Client: The target is a bacterial L-rhamnose mutarotase: MKRKASIMFVHQDKYEEYKQRHDDIWPEMAEALKAHGAHHYSIFLDEETGRLFAYLEIEDEEKWRKMADTEVCQRWWKSMAPLMKTNSDFSPVAIDLKEVFYLD

The starting minibinder is: SEEEQLEREHERQAAAIMEAAFEAADQAIEAIRNQGGGGEEGERRRRERAEFIWFFIMKRARQAVRELEEDYERRLEELNQ

The two are predicted to dock like this:
Amino acid sequence: MKRKASIMFVHQDKYEEYKQRHDDIWPEMAEALKAHGAHHYSIFLDEETGRLFAYLEIEDEEKWRKMADTEVCQRWWKSMAPLMKTNSDFSPVAIDLKEVFYLD
Amino acid sequence: SEEEQLEREHERQAAAIMEAAFEAADQAIEAIRNQGGGGEEGERRRRERAEFIWFFIMKRARQAVRELEEDYERRLEELNQ
Repeated sequence: MKRKASIMFVHQDKYEEYKQRHDDIWPEMAEALKAHGAHHYSIFLDEETGRLFAYLEIEDEEKWRKMADTEVCQRWWKSMAPLMKTNSDFSPVAIDLKEVFYLD
Repeated sequence: SEEEQLEREHERQAAAIMEAAFEAADQAIEAIRNQGGGGEEGERRRRERAEFIWFFIMKRARQAVRELEEDYERRLEELNQ
């Protein structure tokens, strides 16, 4: 599997709601993530800055790329848009991170 | 400032396009689902049509937002010259 990490940005007054929404993640969204090959998906928050550190492992890049075209993903993005920094189409602003160390 | 006004107008316009697209997709998919009939095969065909309609509507909406973004960038550049 391939490891992926990125930074996203949650608004400072929305930290608790962001966590609650993920604690109550839509079953269909969780199902779609798994169906598109995502594993060990964790999101960490730096409360000082509002940076969200997302980490996951994917089975296949092409399979994972299709997640963004799904209805459930786009509805999820729209529902989360008030809580975080987004592009004009409601997708989250994200910075892809380069892996610089791995110890198995 | 003029830059802040331009940015807020752009954000409002992009949001309006995306909101309209979600509304149009919801209405079209609901209409498909309400047709009923045809048993298991009929429901499968309706699901396939719904998936196609979603993809088509949202692809067009994202294209419109990209064009709006390009226009906004041109106007912002002109303002700063």

Consultant: Every structure and effect here comes from a prediction model, with no binding measured.

Client: How does binding shift, if at all, with valine in place of the binder's Phe22?

Consultant: It shifts sharply downward in the prediction. Phe22, on the binder's first helix, lies against the target's Gln74, Arg75, Lys78 and Phe90. Valine leaves no reliable bound arrangement, probably because it is too short to span that patch.

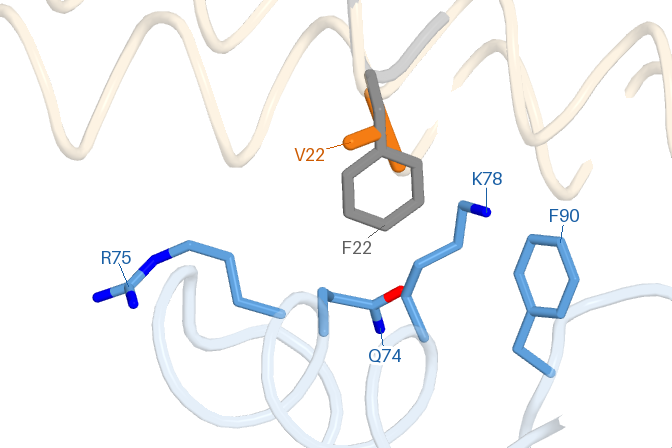
Valine in place of Phe22 near the target's Gln74, Arg75, Lys78 and Phe90, with the old side chain gray, the new orange and target residues blue. Throughout, dashed lines are the polar contacts of just the one model drawn; a bond that most other predictions lack is treated as absent in the text.

Client: Does the mutant with serine in place of Phe22 hold the target more tightly?

Consultant: Seemingly not; its predicted grip loosens greatly, and its placement becomes uncertain. Small, polar serine presumably cannot replace the ring's broad nonpolar surface.

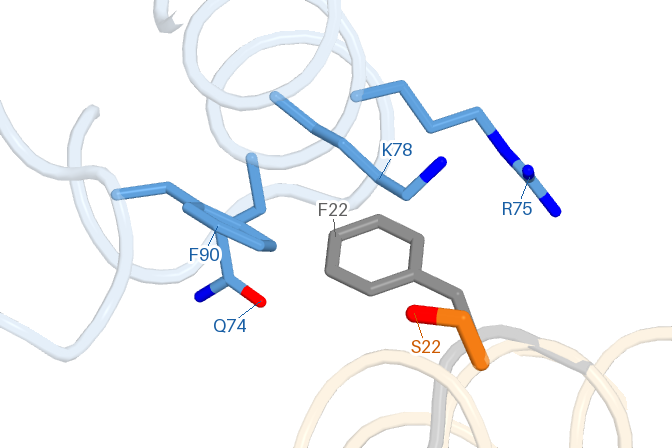
Serine in place of Phe22, laid onto the earlier pose beside the target's Gln74, Arg75, Lys78 and Phe90.

Client: With glycine in place of Asp26 and glutamine in place of Glu69, is binding tightened or loosened?

Consultant: Tightened, by the look of the model, so this mutant becomes the incumbent, the design to beat. On the first helix, Gly26 gives up a salt bridge to the target's Arg75. On the second, position 69 still just grazes the target's Ser88. The binder's Arg62 loses a hydrogen bond to the target's Gln74, but its Ile29 and Arg33 gain packing and a salt bridge, respectively, with the target's Glu71. Those gains may outweigh the losses, though neither mutation can be credited alone.

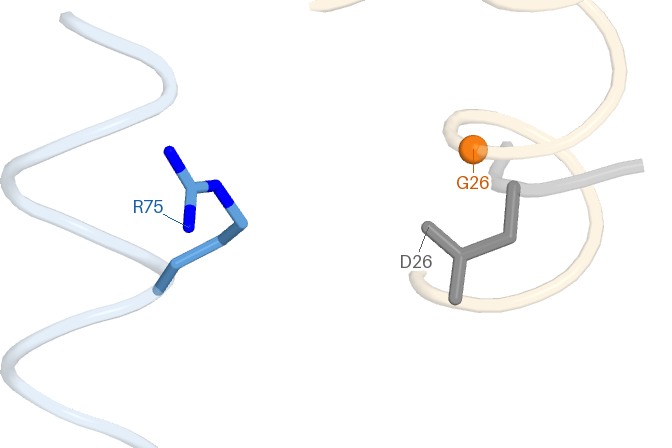
Glycine in place of Asp26, with the target's Arg75.

Client: Do leucine in place of Ala14 and glutamate in place of Arg62 strengthen binding?

Consultant: No, predicted binding gets much weaker, with no dependable docking. Ala14, on the first helix, only brushes the target's Ser88, while Arg62, on the second, forms a salt bridge with the target's Asp89. Glutamate could repel that aspartate, but leucine's bulk may also contribute.

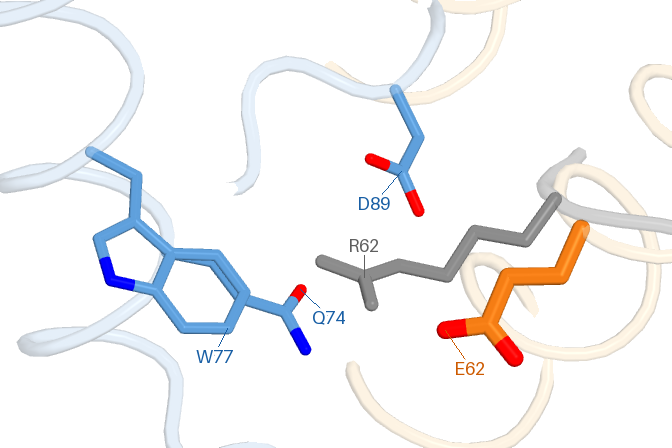
Glutamate in place of Arg62, laid onto the earlier pose near the target's Gln74, Trp77 and Asp89.

Client: Is the mutant with leucine in place of Ile29 and glutamate in place of Arg47 expected to keep, gain or lose binding?

Consultant: It is expected to keep it, and the incumbent stays. Leucine, similarly sized and nonpolar, rests against the target's Glu71 as isoleucine does. Position 47, on the second helix, makes no lasting target contact with either charge.

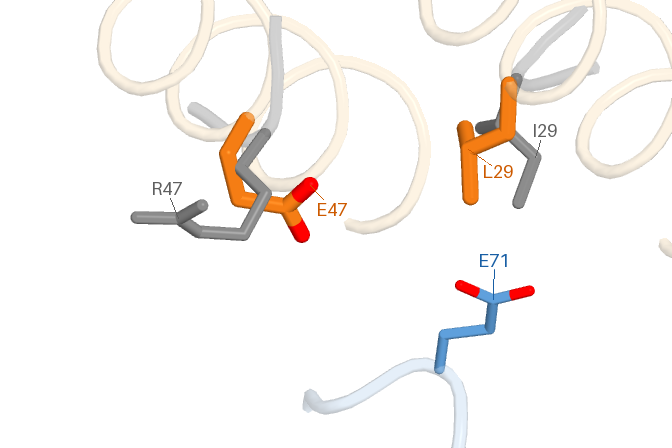
Leucine in place of Ile29 and glutamate in place of Arg47, with the target's Glu71.

Client: How does binding shift with glutamate in place of Phe22?

Consultant: Steeply downward, the model predicts, and no trustworthy complex emerges. The target's Arg75 and Lys78 might seem to invite an acid, but their long hydrocarbon stems, together with its Phe90, apparently favor a nonpolar ring.

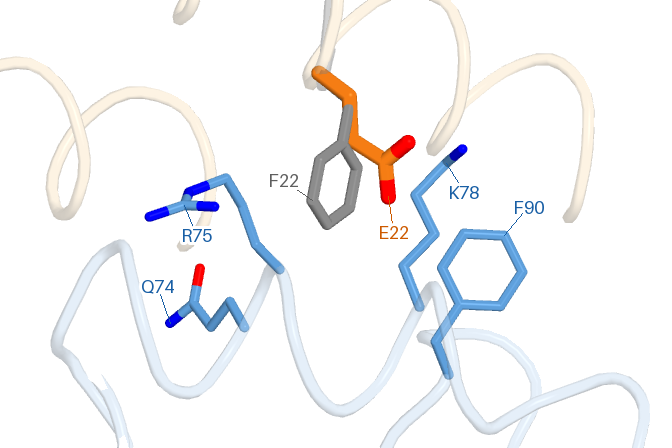
Glutamate in place of Phe22, laid onto the earlier pose beside the target's Gln74, Arg75, Lys78 and Phe90.

Client: Does the mutant with glutamate in place of Gln13 and glycine in place of Ala21 hold on more tightly?

Consultant: Seemingly yes; its predicted grip improves, and it becomes the incumbent. Neither of these first-helix positions touches the target consistently, before or after, so the contacts do not explain the gain.

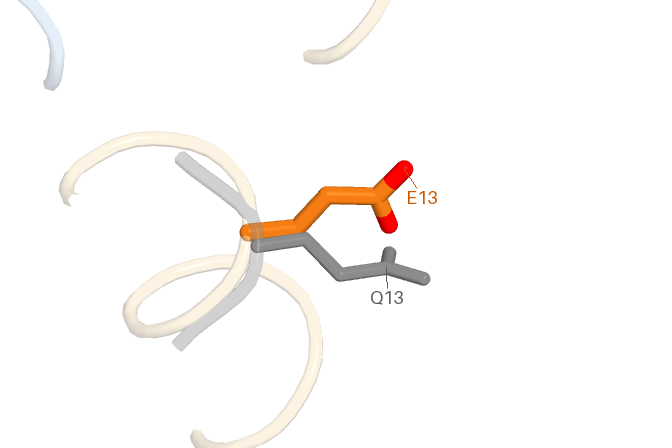
Glutamate in place of Gln13, with no target residue close enough to draw.

Client: With aspartate in place of Trp54 and glutamine in place of Arg62, is binding tightened or loosened?

Consultant: Greatly loosened, by the look of the prediction, which cannot place the binder with confidence. In the incumbent's second helix, Trp54 covers the target's Glu71 and Arg75 and hydrogen-bonds to its Gln74, while Arg62 pairs with the target's Asp69 and Asp89. The mutant removes both a large ring and a positive charge, and either loss could matter.

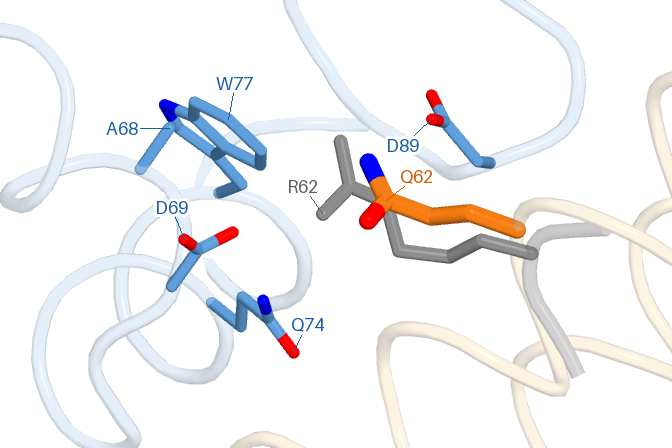
Glutamine in place of Arg62, laid onto the earlier pose near the target's Ala68, Asp69, Gln74, Trp77 and Asp89.

Client: Do tyrosine in place of Ala14 and isoleucine in place of Val65 strengthen binding?

Consultant: No, computed binding is far weaker, and the docking is unreliable. Ala14 skims the target's Ser88, and Val65, on the second helix, packs against that same loop residue. Both replacements are larger, so crowding is plausible, though their effects cannot be separated.

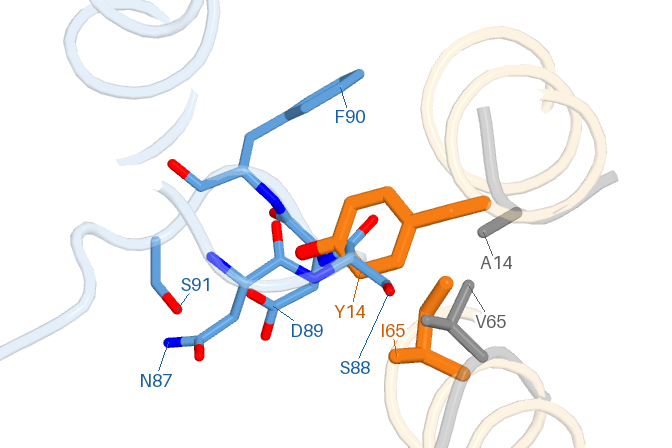
Tyrosine in place of Ala14 and isoleucine in place of Val65, laid onto the earlier pose by the target's Asn87, Ser88, Asp89, Phe90 and Ser91.

Client: Should the mutant with alanine in place of Val65 keep, gain or lose binding?

Consultant: It is predicted to gain binding, and takes over as the incumbent. Alanine touches the target's Asp89 as well as Ser88. The binder's Arg62 now packs against the target's Trp77, its Arg66 forms a salt bridge with Asp89, and its Gln69 hydrogen-bonds to the target's Asn87. The smaller side chain probably lets the helix settle closer to the loop.

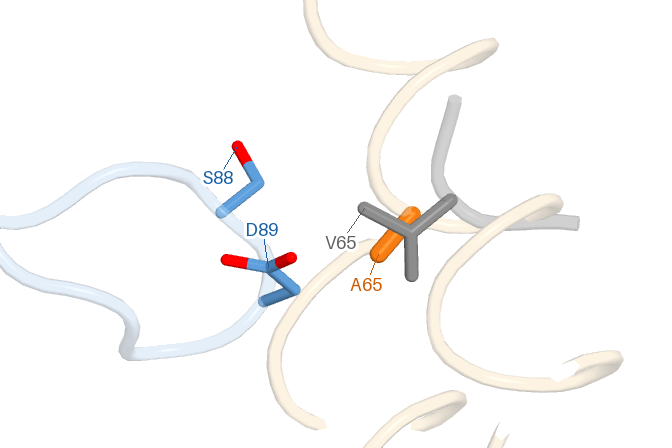
Alanine in place of Val65, with the target's Ser88 and Asp89.

Client: Which way does binding shift, if any, with histidine in place of Phe22?

Consultant: Far downward, in the model. Histidine keeps contact with the target's Gln74 and Lys78 but loses Arg75 and Phe90, while the binder's Ala14 comes to rest on the target's Ser88. A ring alone seems insufficient; phenylalanine's size and nonpolar character probably matter too.

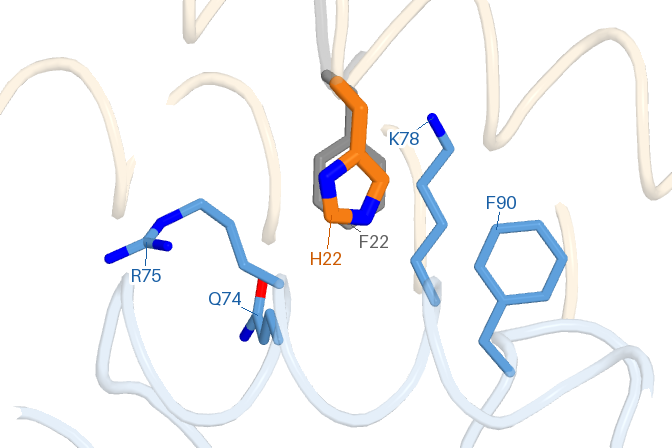
Histidine in place of Phe22, with the target's Gln74, Arg75, Lys78 and Phe90.

Client: Does the mutant with isoleucine in place of Met18 and phenylalanine in place of Ala65 grip more tightly?

Consultant: Seemingly not; its modelled hold is much looser, with no convincing bound position. Met18, on the first helix, lies against the target's Asp89 and Phe90, and Ala65 sits beside the same loop. A bulky ring at 65 could push the loop away, though branched isoleucine may also fit worse than flexible methionine.

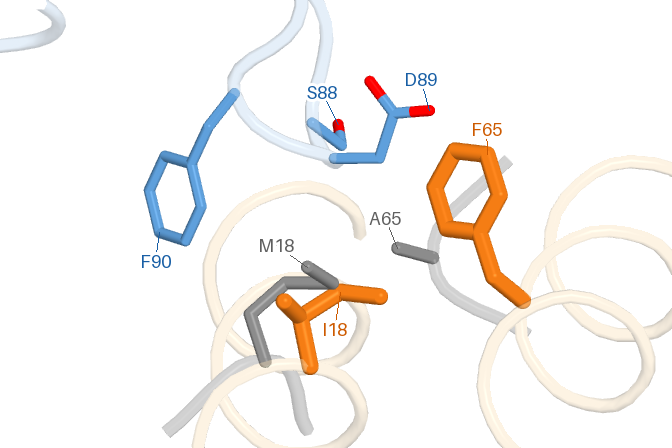
Isoleucine in place of Met18 and phenylalanine in place of Ala65, with the target's Ser88, Asp89 and Phe90.

Client: With alanine in place of Glu19 and isoleucine in place of Phe55, is binding tightened or loosened?

Consultant: Seemingly neither, in the prediction, so the incumbent stands. Ala19, on the first helix, drops a salt bridge to the target's Lys78, while Ile55, on the second, preserves packing against the target's Asp69. Neither that bridge nor the ring appears essential.

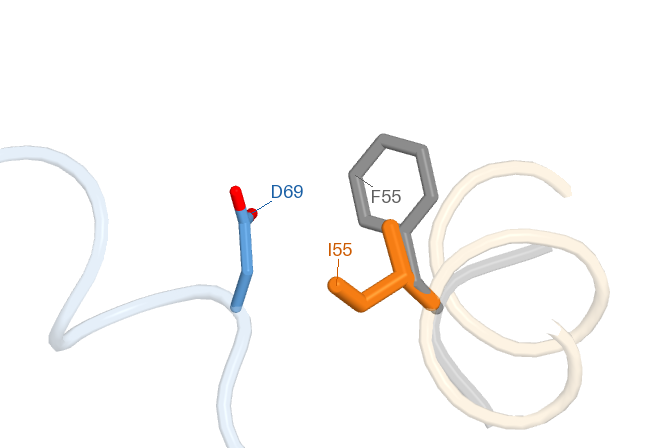
Isoleucine in place of Phe55, with the target's Asp69.

Client: Does phenylalanine in place of Arg33 strengthen binding?

Consultant: No, predicted binding gets weaker. Arginine reaches from the first helix to pair with the target's Glu71. Uncharged phenylalanine cannot form that salt bridge and finds no stable contact instead.

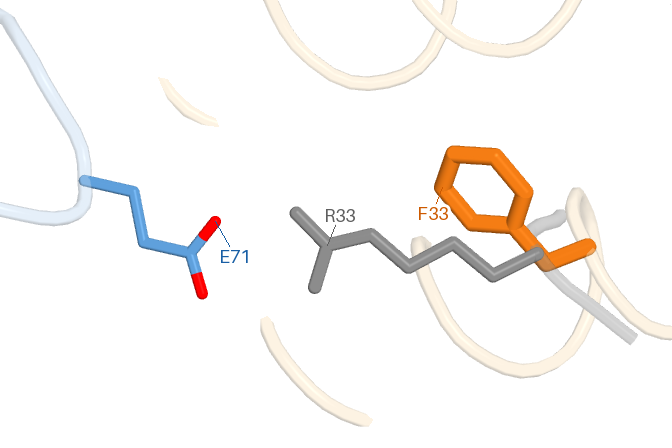
Phenylalanine in place of Arg33, with the target's Glu71.

Client: Is the mutant with tyrosine in place of Phe55 expected to keep, gain or lose binding?

Consultant: It is expected to keep it, without displacing the incumbent. Tyrosine leans on the target's Asp69 just as phenylalanine does, and its hydroxyl brings no evident benefit.

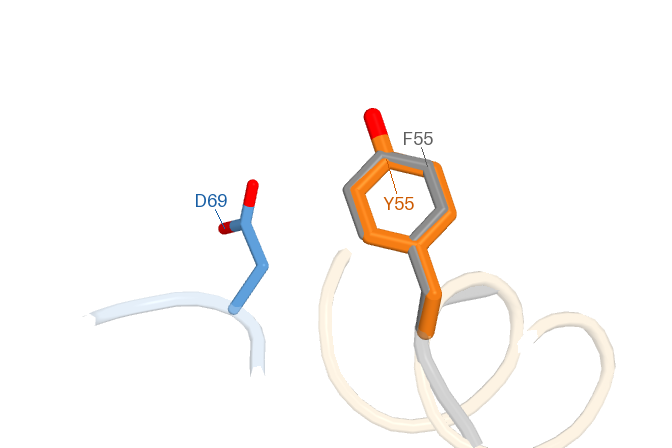
Tyrosine in place of Phe55, with the target's Asp69.

Client: How does binding shift with valine in place of Arg33?

Consultant: Downward, according to the model. Valine loses the salt bridge to the target's Glu71 and makes no lasting contact. Since both small and large nonpolar replacements fare worse, arginine's charge and reach are probably what count.

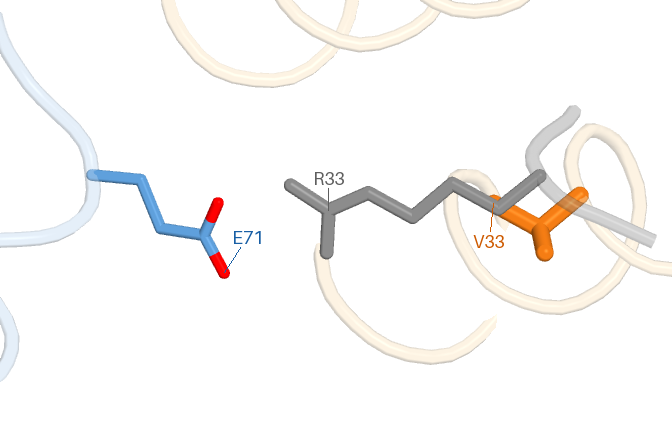
Valine in place of Arg33, with the target's Glu71.

Client: Which design comes out best overall?

Consultant: The incumbent carrying Glu13, Gly21, Gly26, Ala65 and Gln69, which is predicted to bind far better than the start, with a confidently modelled interface: SEEEQLEREHEREAAAIMEAGFEAAGQAIEAIRNQGGGGEEGERRRRERAEFIWFFIMKRARQAARELQEDYERRLEELNQ

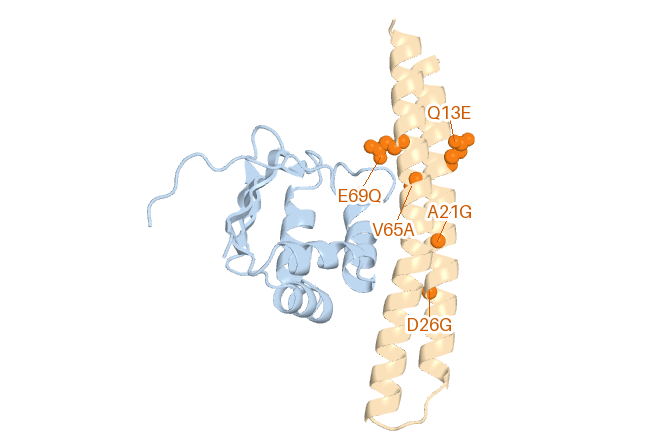
The final complex, with the target pale blue, the binder pale orange and side chains that differ from the start as orange spheres.

Client: What does this target want from a binder?

Consultant: Along the target's helix, the predictions favor a large nonpolar ring at binder position 22, covering Gln74, Arg75 and Lys78 and reaching Phe90. They also favor a long, positive side chain at 33 for the target's Glu71. Trp54 packs alongside and hydrogen-bonds to the target's Gln74.

At the target's loop, they favor a small residue at binder position 65. Around it, the best design sets Met18 against the target's Asp89 and Phe90, Arg62 and Arg66 against Asp89, and Gln69 within hydrogen-bonding reach of Asn87 and Ser88. Met18, Trp54 and Arg62 look worth keeping, although each is changed only alongside another mutation.

The predictions argue against smaller or polar residues at 22 and nonpolar ones at 33. With less certainty, they also disfavor added bulk at 14 or 65 and losing the positive charge at 62. Binder positions 19, 29, 47 and 55 appear more forgiving.